# Meeting tryptophans and arginines: a nanobody on a bacterial adenylosuccinate lyase

The target is adenylosuccinate lyase from bacteria, an enzyme of purine synthesis; the chain used here may be only one domain of it. The binder is a nanobody. The site it faces is mostly helical and chemically mixed: tryptophans and a phenylalanine offer broad greasy faces, while arginines, histidines and glutamines beside them carry charge or can form hydrogen bonds. The problem is to find side chains that suit both kinds of neighbor. Structures and outcomes alike are computed by a prediction model, and no experiment has confirmed any of them.

Target sequence: MLHRHLNHQRYTLAAIDDAIARGRWGDWAELRQAALSDPVLLDKIERVCQARTADPYAQRYHFWRHYAQQHRASA

Starting nanobody: QVQLVESGGGSVQAGGSLRLSCAASGVTINKQLMGWFRQAPGKQREFVAAIMPGTTLGYYADSVKGRFTITRDNAKNTMYLQMDSLKPEDTAVYYCNATGLFRGPKLQNYWGQGTQVTVSS

Modelled complex:
């Protein structure tokens, strides 16, 4: 039995943006787990963050941008 | 009342090392997005490093990757930034930040007072 669904199909760009901007600890843990081995989801996360990181005070998006870059590079 | 107090700044020559500390009270650092930012004279504040609640893996700006290491000590409620192979371009005031991961009428976002790091060539 196949055991994994493609996580990027569950996360639209709007859902990712919502999870980063307003998510609680559990929402972030779910996004982190979903993105761990899904390079398409990492690409979506980075796209969402690029629109936001011109603001030097957008700490949530700076974290997720570097999270996505770092995990894509090590995959 | 939340306080973040940075310490460990100073002057070093290029190639040297410093370890910054951010002692927190009023929040539990293992429950925040903790990070370091820096601001050089005449420039905007910029991201340096962050560490997510419940993890040990840090995330870094490209300019410091491989040279800086962010850690935390939950027992002391203190975050650290180990800065190695320092360059004159690392000269800045370094700020710690705690960003809450909670919903509410106002997102919680706390900054320390900053600690000066000066790297001379």

Numbering runs sequentially along each chain. In the starting model, the binder's Leu33 (CDR1) packs on the target's Trp28 and Phe63. In CDR2, Met52 and Pro53 reach the target's Trp25, and Tyr59 packs among Phe63, His66, Tyr67, Gln70 and His71, with a hydrogen bond to His71. In CDR3, Thr99 packs on the target's Arg60 and Leu101 on Trp25 and Trp28. This design is the first reference.

## 1. Positions 33, 54 and 55

This mutant carries phenylalanine in place of Leu33, leucine in place of Gly54 and asparagine in place of Thr55. The model says the trio greatly weakens the interface with the target, so the reference stands. Leu33 packs on the target's Trp28 and Phe63, Thr55 only grazes Arg32, and Gly54 has no steady contact. The mutant's placement is too uncertain to read new contacts. Phenylalanine's extra bulk may be hard to fit, but the mutations are not separated.

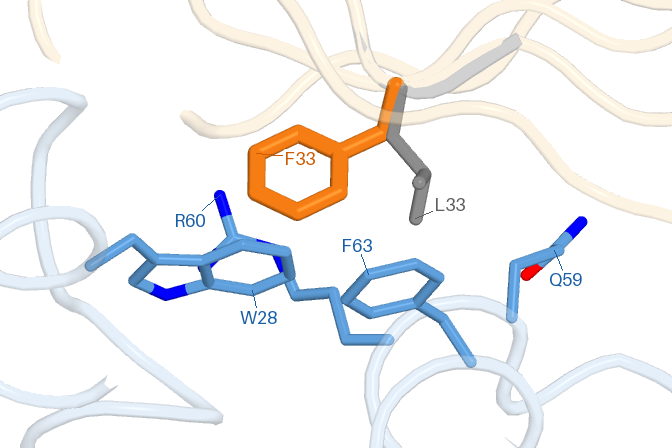
Phenylalanine in place of Leu33, laid onto the earlier pose, near target residues Trp28, Gln59, Arg60 and Phe63; old side chain gray, new one orange, target blue. These views use one predicted model apiece and draw its polar contacts as dashes; only those that persist from model to model count as bonds in the text.

## 2. Position 109

Here aspartate takes the place of Asn109, alone. After this mutation, the binder is predicted to bind more loosely, and the reference is unchanged. Asn109, in CDR3, lies at the edge of the target's Gln59 with only slight contact. The swap trades a neutral amide for a negative charge of similar size. That charge might seem welcome near arginines, yet the prediction disagrees, and the mutant's contacts are too uncertain to explain why.

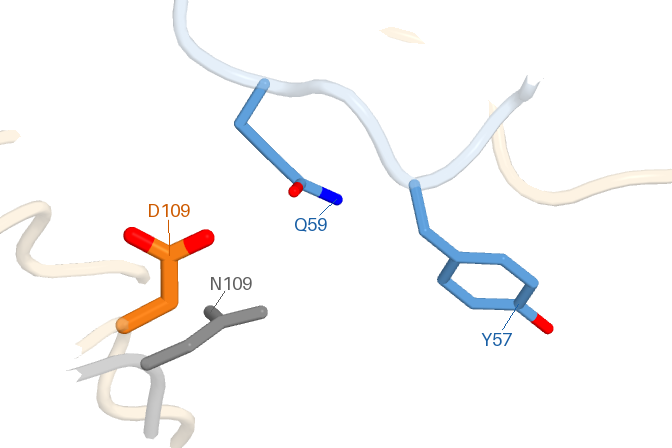
Aspartate in place of Asn109, with target residues Tyr57 and Gln59.

## 3. Position 101

Alanine replaces Leu101 in CDR3. With this mutation, the binder is expected to bind about as tightly, and the reference is kept. Leu101 packs on the target's Trp25 and Trp28; Ala101 keeps only Trp25. Met52 also loses Trp25 and Arg32, while the backbone of Lys31 gains a hydrogen bond to Trp25. Perhaps that gain offsets the lost greasy contact.

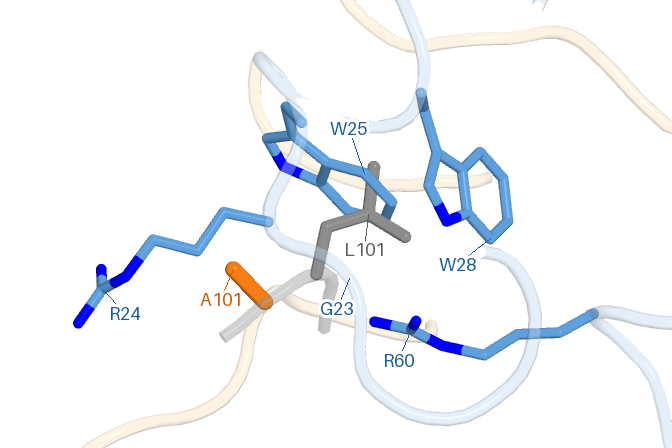
Alanine in place of Leu101, with target residues Gly23, Arg24, Trp25, Trp28 and Arg60.

## 4. Positions 53, 55 and 59

This mutant has methionine in place of Pro53, glutamine in place of Thr55 and glutamate in place of Tyr59. The model says these mutations greatly weaken the interface with the target; the reference stays. Pro53 packs on the target's Trp25, and Tyr59 is a hub touching Phe63, His66, Tyr67, Gln70 and His71. Glutamate has no ring to offer those neighbors, a plausible cause, though the others changed too and the new pose is unreliable.

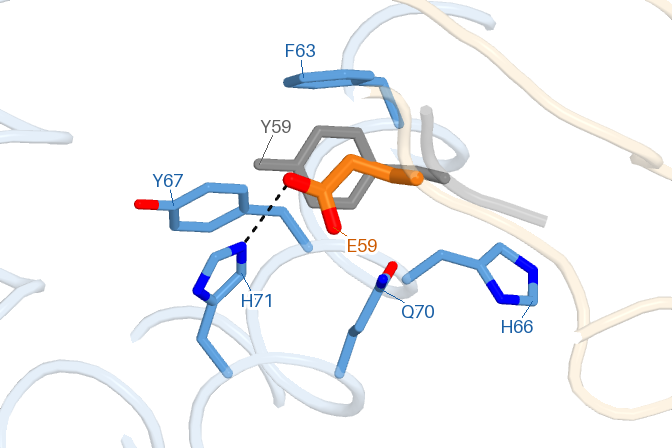
Glutamate in place of Tyr59, with target residues Phe63, His66, Tyr67, Gln70 and His71.

## 5. Positions 33, 57 and 101

Isoleucine replaces Leu33, arginine replaces Leu57 and lysine replaces Leu101. After these mutations, the binder is predicted to bind much more loosely, and the reference remains. Leu57 merely skims the target's Gln70 and His71, whereas Leu33 and Leu101 both pack on Trp28, with Leu33 also on Phe63 and Leu101 on Trp25. The model gives no dependable contacts for the mutant. Two new positive charges facing a site that already holds arginines may be part of the trouble.

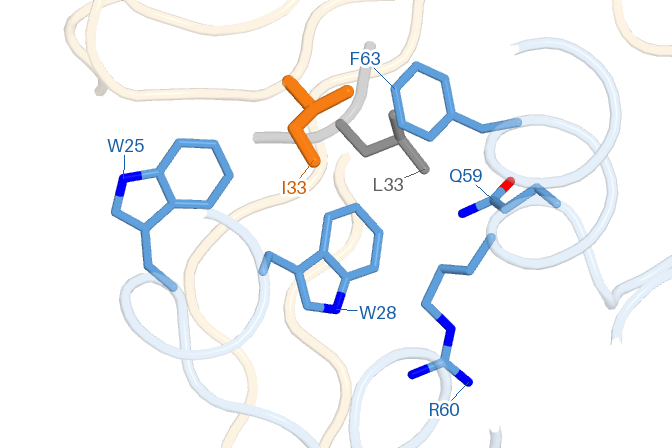
Isoleucine in place of Leu33, with target residues Trp25, Trp28, Gln59, Arg60 and Phe63.

## 6. Positions 33, 97 and 109

Glutamate replaces Leu33, serine replaces Asn97 and glutamate replaces Asn109. With these mutations, the binder is expected to bind far less tightly, so nothing is carried forward. Leu33 sits against the target's Trp28 and Phe63, while Asn97 and Asn109 make slight contact with Gln59. The mutant's pose cannot be trusted in detail. A charged side chain is a poor substitute for leucine against two aromatic rings, which may contribute.

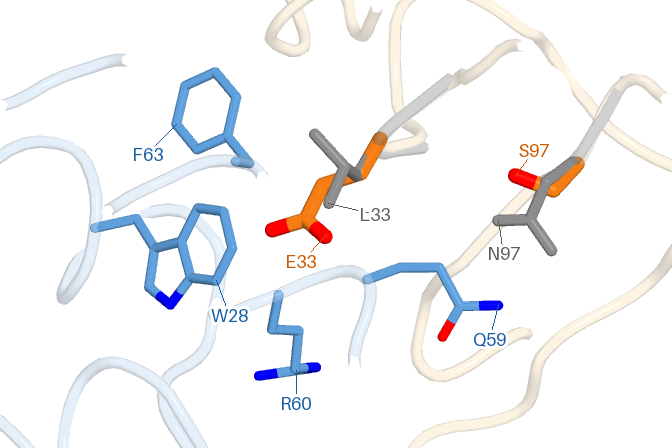
Glutamate in place of Leu33 and serine in place of Asn97, laid onto the earlier pose, with target residues Trp28, Gln59, Arg60 and Phe63.

## 7. Positions 53, 59 and 97

Valine replaces Pro53, glutamate replaces Tyr59 and serine replaces Asn97. The model says this combination greatly weakens the interface with the target, and the reference holds. Before the change, Pro53 packs on the target's Trp25, and Tyr59 both packs on its cluster and hydrogen-bonds to His71. No reliable replacement contacts emerge. Losing the tyrosine ring again seems a likely factor, but no single mutation can be blamed.

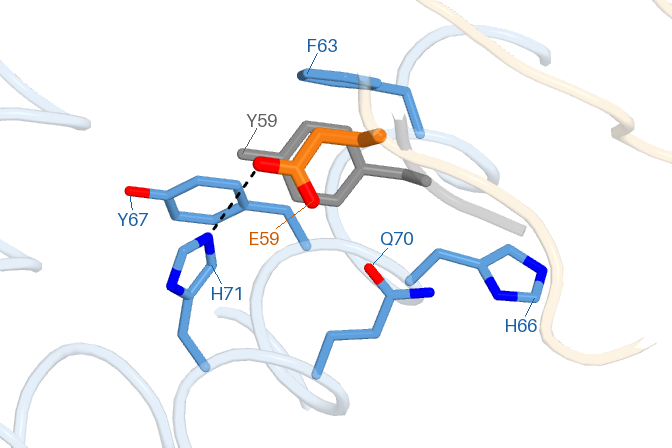
Glutamate in place of Tyr59, with target residues Phe63, His66, Tyr67, Gln70 and His71.

## 8. Positions 33, 100 and 103

Tryptophan replaces Leu33, glutamate replaces Gly100 and tryptophan replaces Arg103. After these mutations, the binder is predicted to bind much more loosely; the reference is retained. Leu33 packs on the target's Trp28 and Phe63, the backbone of Gly100 hydrogen-bonds to Arg60, and Arg103 lies just within reach of Arg24. The model does not settle on where the mutant sits. The added bulk at 33 and 100 may simply be too much to accommodate, though the three changes are not separated.

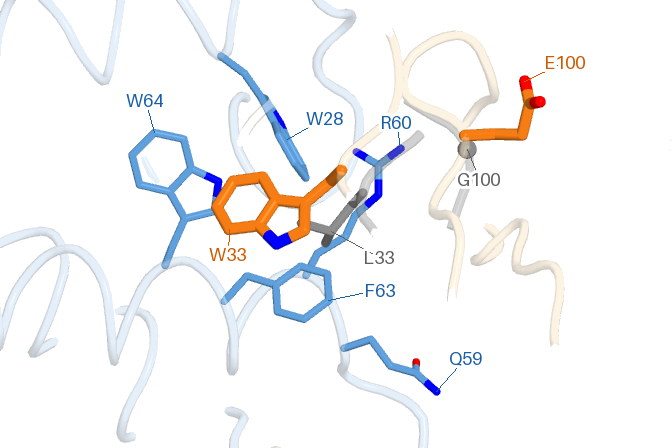
Tryptophan in place of Leu33 and glutamate in place of Gly100, with target residues Trp28, Gln59, Arg60, Phe63 and Trp64.

## 9. Position 57

Serine replaces Leu57 in CDR2, alone. With this mutation, the binder is expected to bind about as tightly, and the reference is not replaced. Leu57 has only marginal contact with the target's Gln70 and His71, and Ser57 has none that persists. Probably little is lost because little was there.

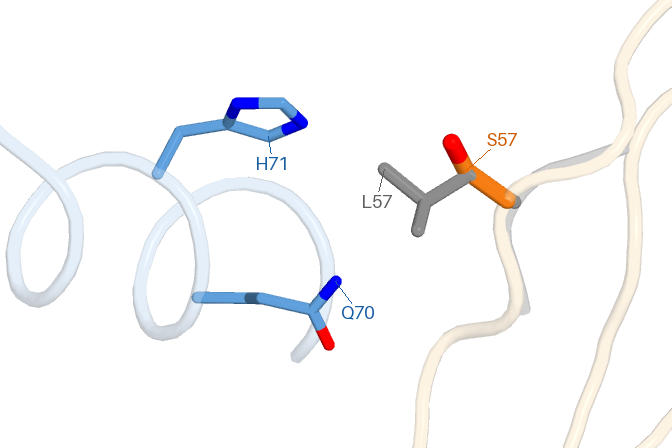
Serine in place of Leu57, with target residues Gln70 and His71.

## 10. Positions 97, 99 and 106

Serine replaces Asn97, valine replaces Thr99 and tyrosine replaces Lys106. The model says the set strengthens the interface with the target, and this mutant becomes the new reference. Ser97 now hydrogen-bonds to the target's Gln59, and Val99 packs on Gln59 as well as Arg60. Tyr106 has no steady contact, as Lys106 had none. Elsewhere, Phe37 gains His62 and the backbone of Tyr110 bonds to Gln59. A small polar group beside a glutamine is a sensible match, though the credit is shared.

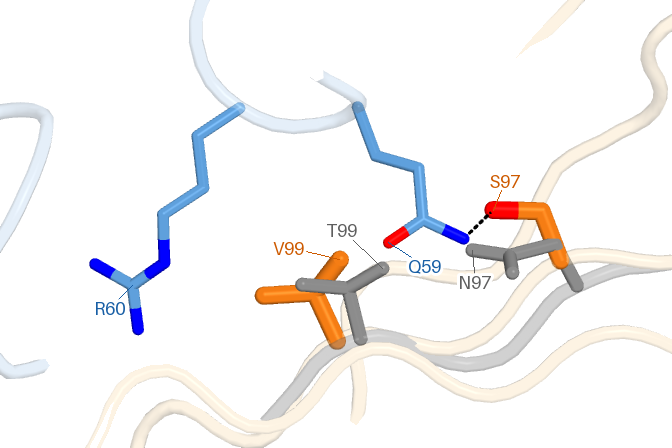
Valine in place of Thr99 and serine in place of Asn97, with target residues Gln59 and Arg60.

## 11. Positions 97, 98 and 107

On the new reference, threonine replaces Ser97, aspartate replaces Ala98 and glycine replaces Leu107. After these mutations, the binder is predicted to bind much more loosely, and the reference stays. Ser97 has its hydrogen bond to the target's Gln59, Ala98 brushes the same residue, and Leu107 has no steady contact. The mutant's contacts are unresolved. Added bulk and charge near Gln59 may disturb a close fit, but the cause is not isolated.

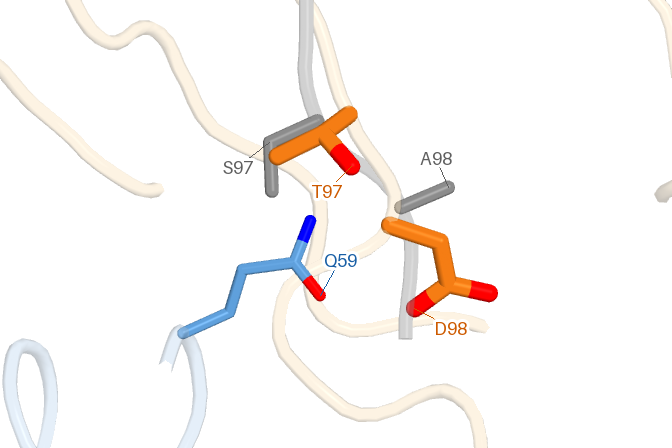
Threonine in place of Ser97 and aspartate in place of Ala98, laid onto the earlier pose, with target residue Gln59.

## 12. Positions 31, 33 and 105

Tryptophan replaces Lys31, tyrosine replaces Leu33 and serine replaces Pro105. With these mutations, the binder is expected to bind more tightly, and all three are carried forward. Trp31 packs on the target's Trp25, where Lys31 had no steady contact. Tyr33 keeps Trp28 and Phe63 and adds packing and a hydrogen bond to Arg32. Ser105 hydrogen-bonds to Arg24 and pairs backbone to backbone with Trp25. Tyrosine plausibly suits this mixed spot by offering both a ring and a polar group, but the gain belongs to the trio.

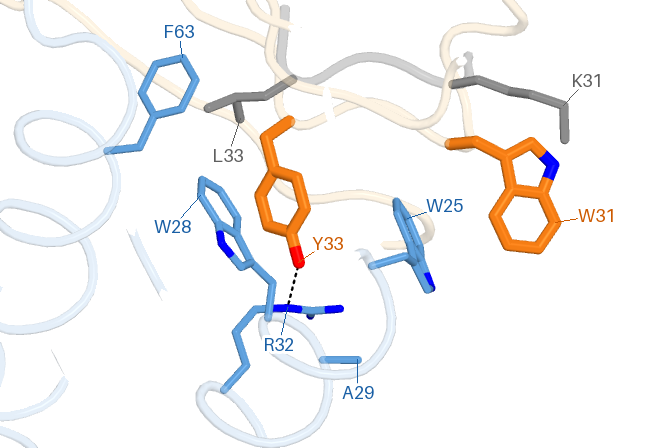
Tyrosine in place of Leu33 and tryptophan in place of Lys31, with target residues Trp25, Trp28, Ala29, Arg32 and Phe63.

## 13. Position 32

Serine replaces Gln32 in CDR1, alone. The model says this mutation strengthens the interface with the target, and it joins the reference. Neither Gln32 nor Ser32 has a steady contact with the target. Elsewhere, Asn109 begins to pack on the target's Gln59, while Ser105 stops packing on Arg24. Any benefit is probably indirect, and the contacts do not show its route.

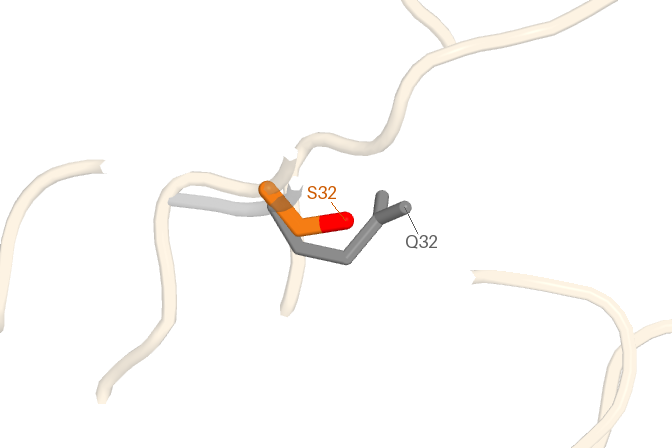
Serine in place of Gln32, with no target residue close enough to be drawn.

## 14. Positions 57, 101 and 107

Asparagine replaces Leu57, glutamate replaces Leu101 and tryptophan replaces Leu107. After these mutations, the binder is predicted to bind much more loosely; the reference is unchanged. Trp107 keeps its predecessor's contacts with the target's Arg24, Trp25, Trp28 and Arg60 and adds a side-chain hydrogen bond to the backbone of Gly23. Glu101, however, loses Leu101's packing on Trp25, and Pro53 leaves Trp25 too. An acid is a poor partner for that ring, a probable part of the loss.

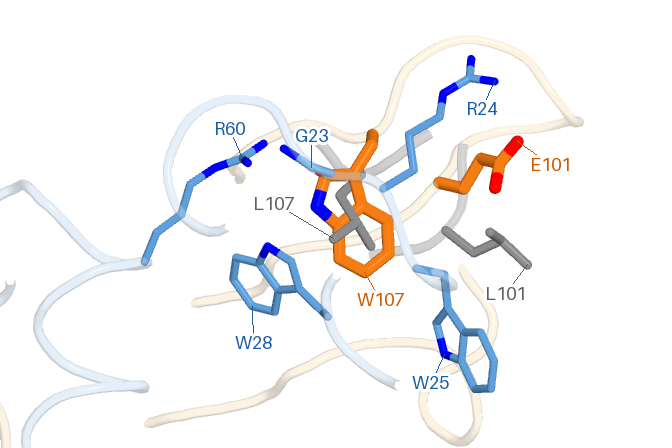
Tryptophan in place of Leu107 and glutamate in place of Leu101, with target residues Gly23, Arg24, Trp25, Trp28 and Arg60.

## 15. Position 97

Arginine replaces Ser97, alone. With this mutation, the binder is expected to bind far less tightly, and the reference stays. Ser97 hydrogen-bonds to the target's Gln59 from a small side chain. Arginine is much longer and positively charged, and probably does not fit the space serine occupies. Its own contacts cannot be read with confidence, but here the predicted loss does belong to one mutation.

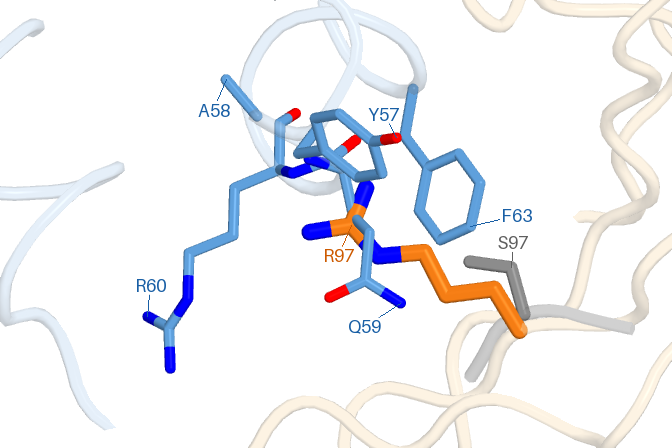
Arginine in place of Ser97, laid onto the earlier pose, with target residues Tyr57, Ala58, Gln59, Arg60 and Phe63.

## 16. Positions 33, 99 and 110

Histidine replaces Tyr33, isoleucine replaces Val99 and asparagine replaces Tyr110. The model says this trio greatly weakens the interface with the target, so the reference holds. His33 keeps the hydrogen bond to the target's Arg32 but no longer packs on it. Ile99 retains Val99's contacts and adds Gln59, and the backbone of residue 110 still bonds to Gln59. In CDR2, Tyr59 gives up its bond to His71 for one to the backbone of Phe63. These shifts do not single out a cause.

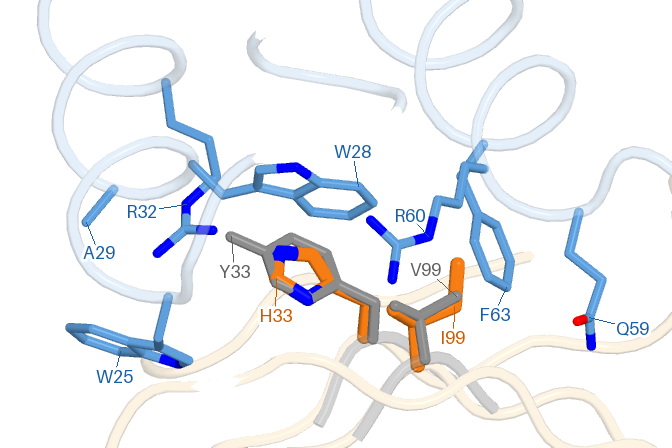
Histidine in place of Tyr33 and isoleucine in place of Val99, with target residues Trp25, Trp28, Ala29, Arg32, Gln59, Arg60 and Phe63.

## 17. Positions 31, 99 and 106

Arginine replaces Trp31, proline replaces Val99 and proline replaces Tyr106. After these mutations, the binder is predicted to bind more loosely, and the reference is kept. Arg31 holds the backbone hydrogen bond to the target's Trp25 but loses the ring packing. Pro99 keeps Val99's contacts. Tyr106, which in the reference packs on and hydrogen-bonds to Arg24, gives way to a proline that scarcely meets it. Losing two aromatic side chains probably matters, though their shares are unknown.

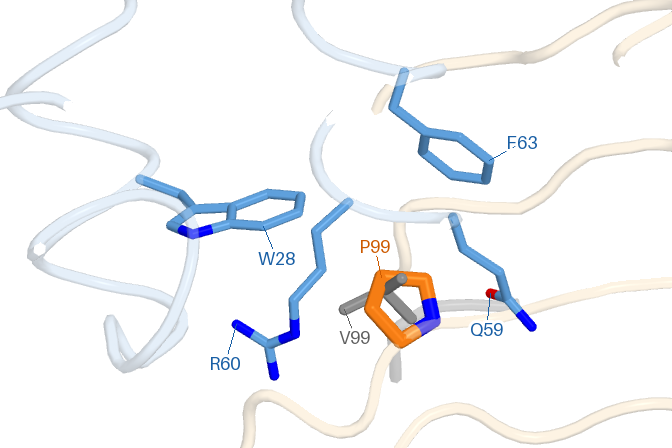
Proline in place of Val99, with target residues Trp28, Gln59, Arg60 and Phe63.

## The final design

The best design is the reference set by serine at position 32. It carries Trp31, Ser32, Tyr33, Ser97, Val99, Ser105 and Tyr106, and is predicted to bind far more tightly than the starting nanobody.

Final nanobody: QVQLVESGGGSVQAGGSLRLSCAASGVTINWSYMGWFRQAPGKQREFVAAIMPGTTLGYYADSVKGRFTITRDNAKNTMYLQMDSLKPEDTAVYYCSAVGLFRGSYLQNYWGQGTQVTVSS

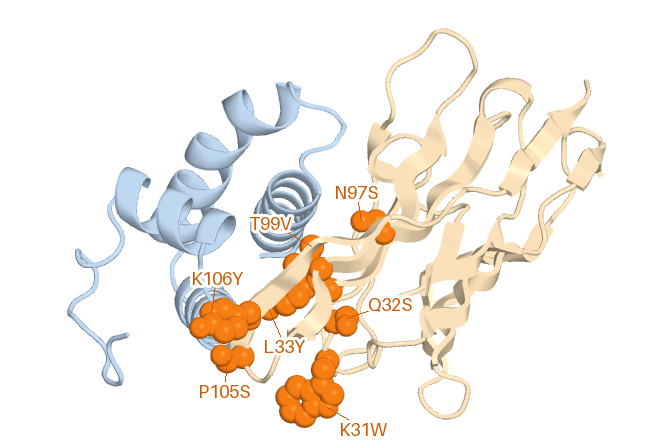
The whole final complex, target pale blue and binder pale orange, with the side chains that differ from the start shown as orange spheres.

## What this target wants from a binder

The predictions favor aromatic side chains in CDR1: tryptophan at 31 against the target's Trp25, and tyrosine at 33, where Trp28 and Phe63 meet Arg32. Every other replacement tried at 33 comes out far worse, but always in company, so the preference is suggestive. In CDR2, they favor keeping Tyr59, since both mutants with glutamate there fall sharply, again alongside other changes. Position 57 tolerates serine.

In CDR3, a small polar serine at 97 suits the target's Gln59, and arginine there is clearly disfavored. Valine at 99 serves well beside Arg60, with its alternatives tested only in groups. Position 101 accepts leucine or alanine against Trp25, while lysine and glutamate appear only in mutants that do far worse. Ser105 and Tyr106 meet Arg24 in the final model, and Asn109 is best left neutral: aspartate alone weakens the predicted interface.

The broad advice the predictions favor is to meet the tryptophans with rings or modest greasy groups, to approach Arg24, Arg32 and Gln59 with neutral polar ones, and to avoid placing charges in the packed center.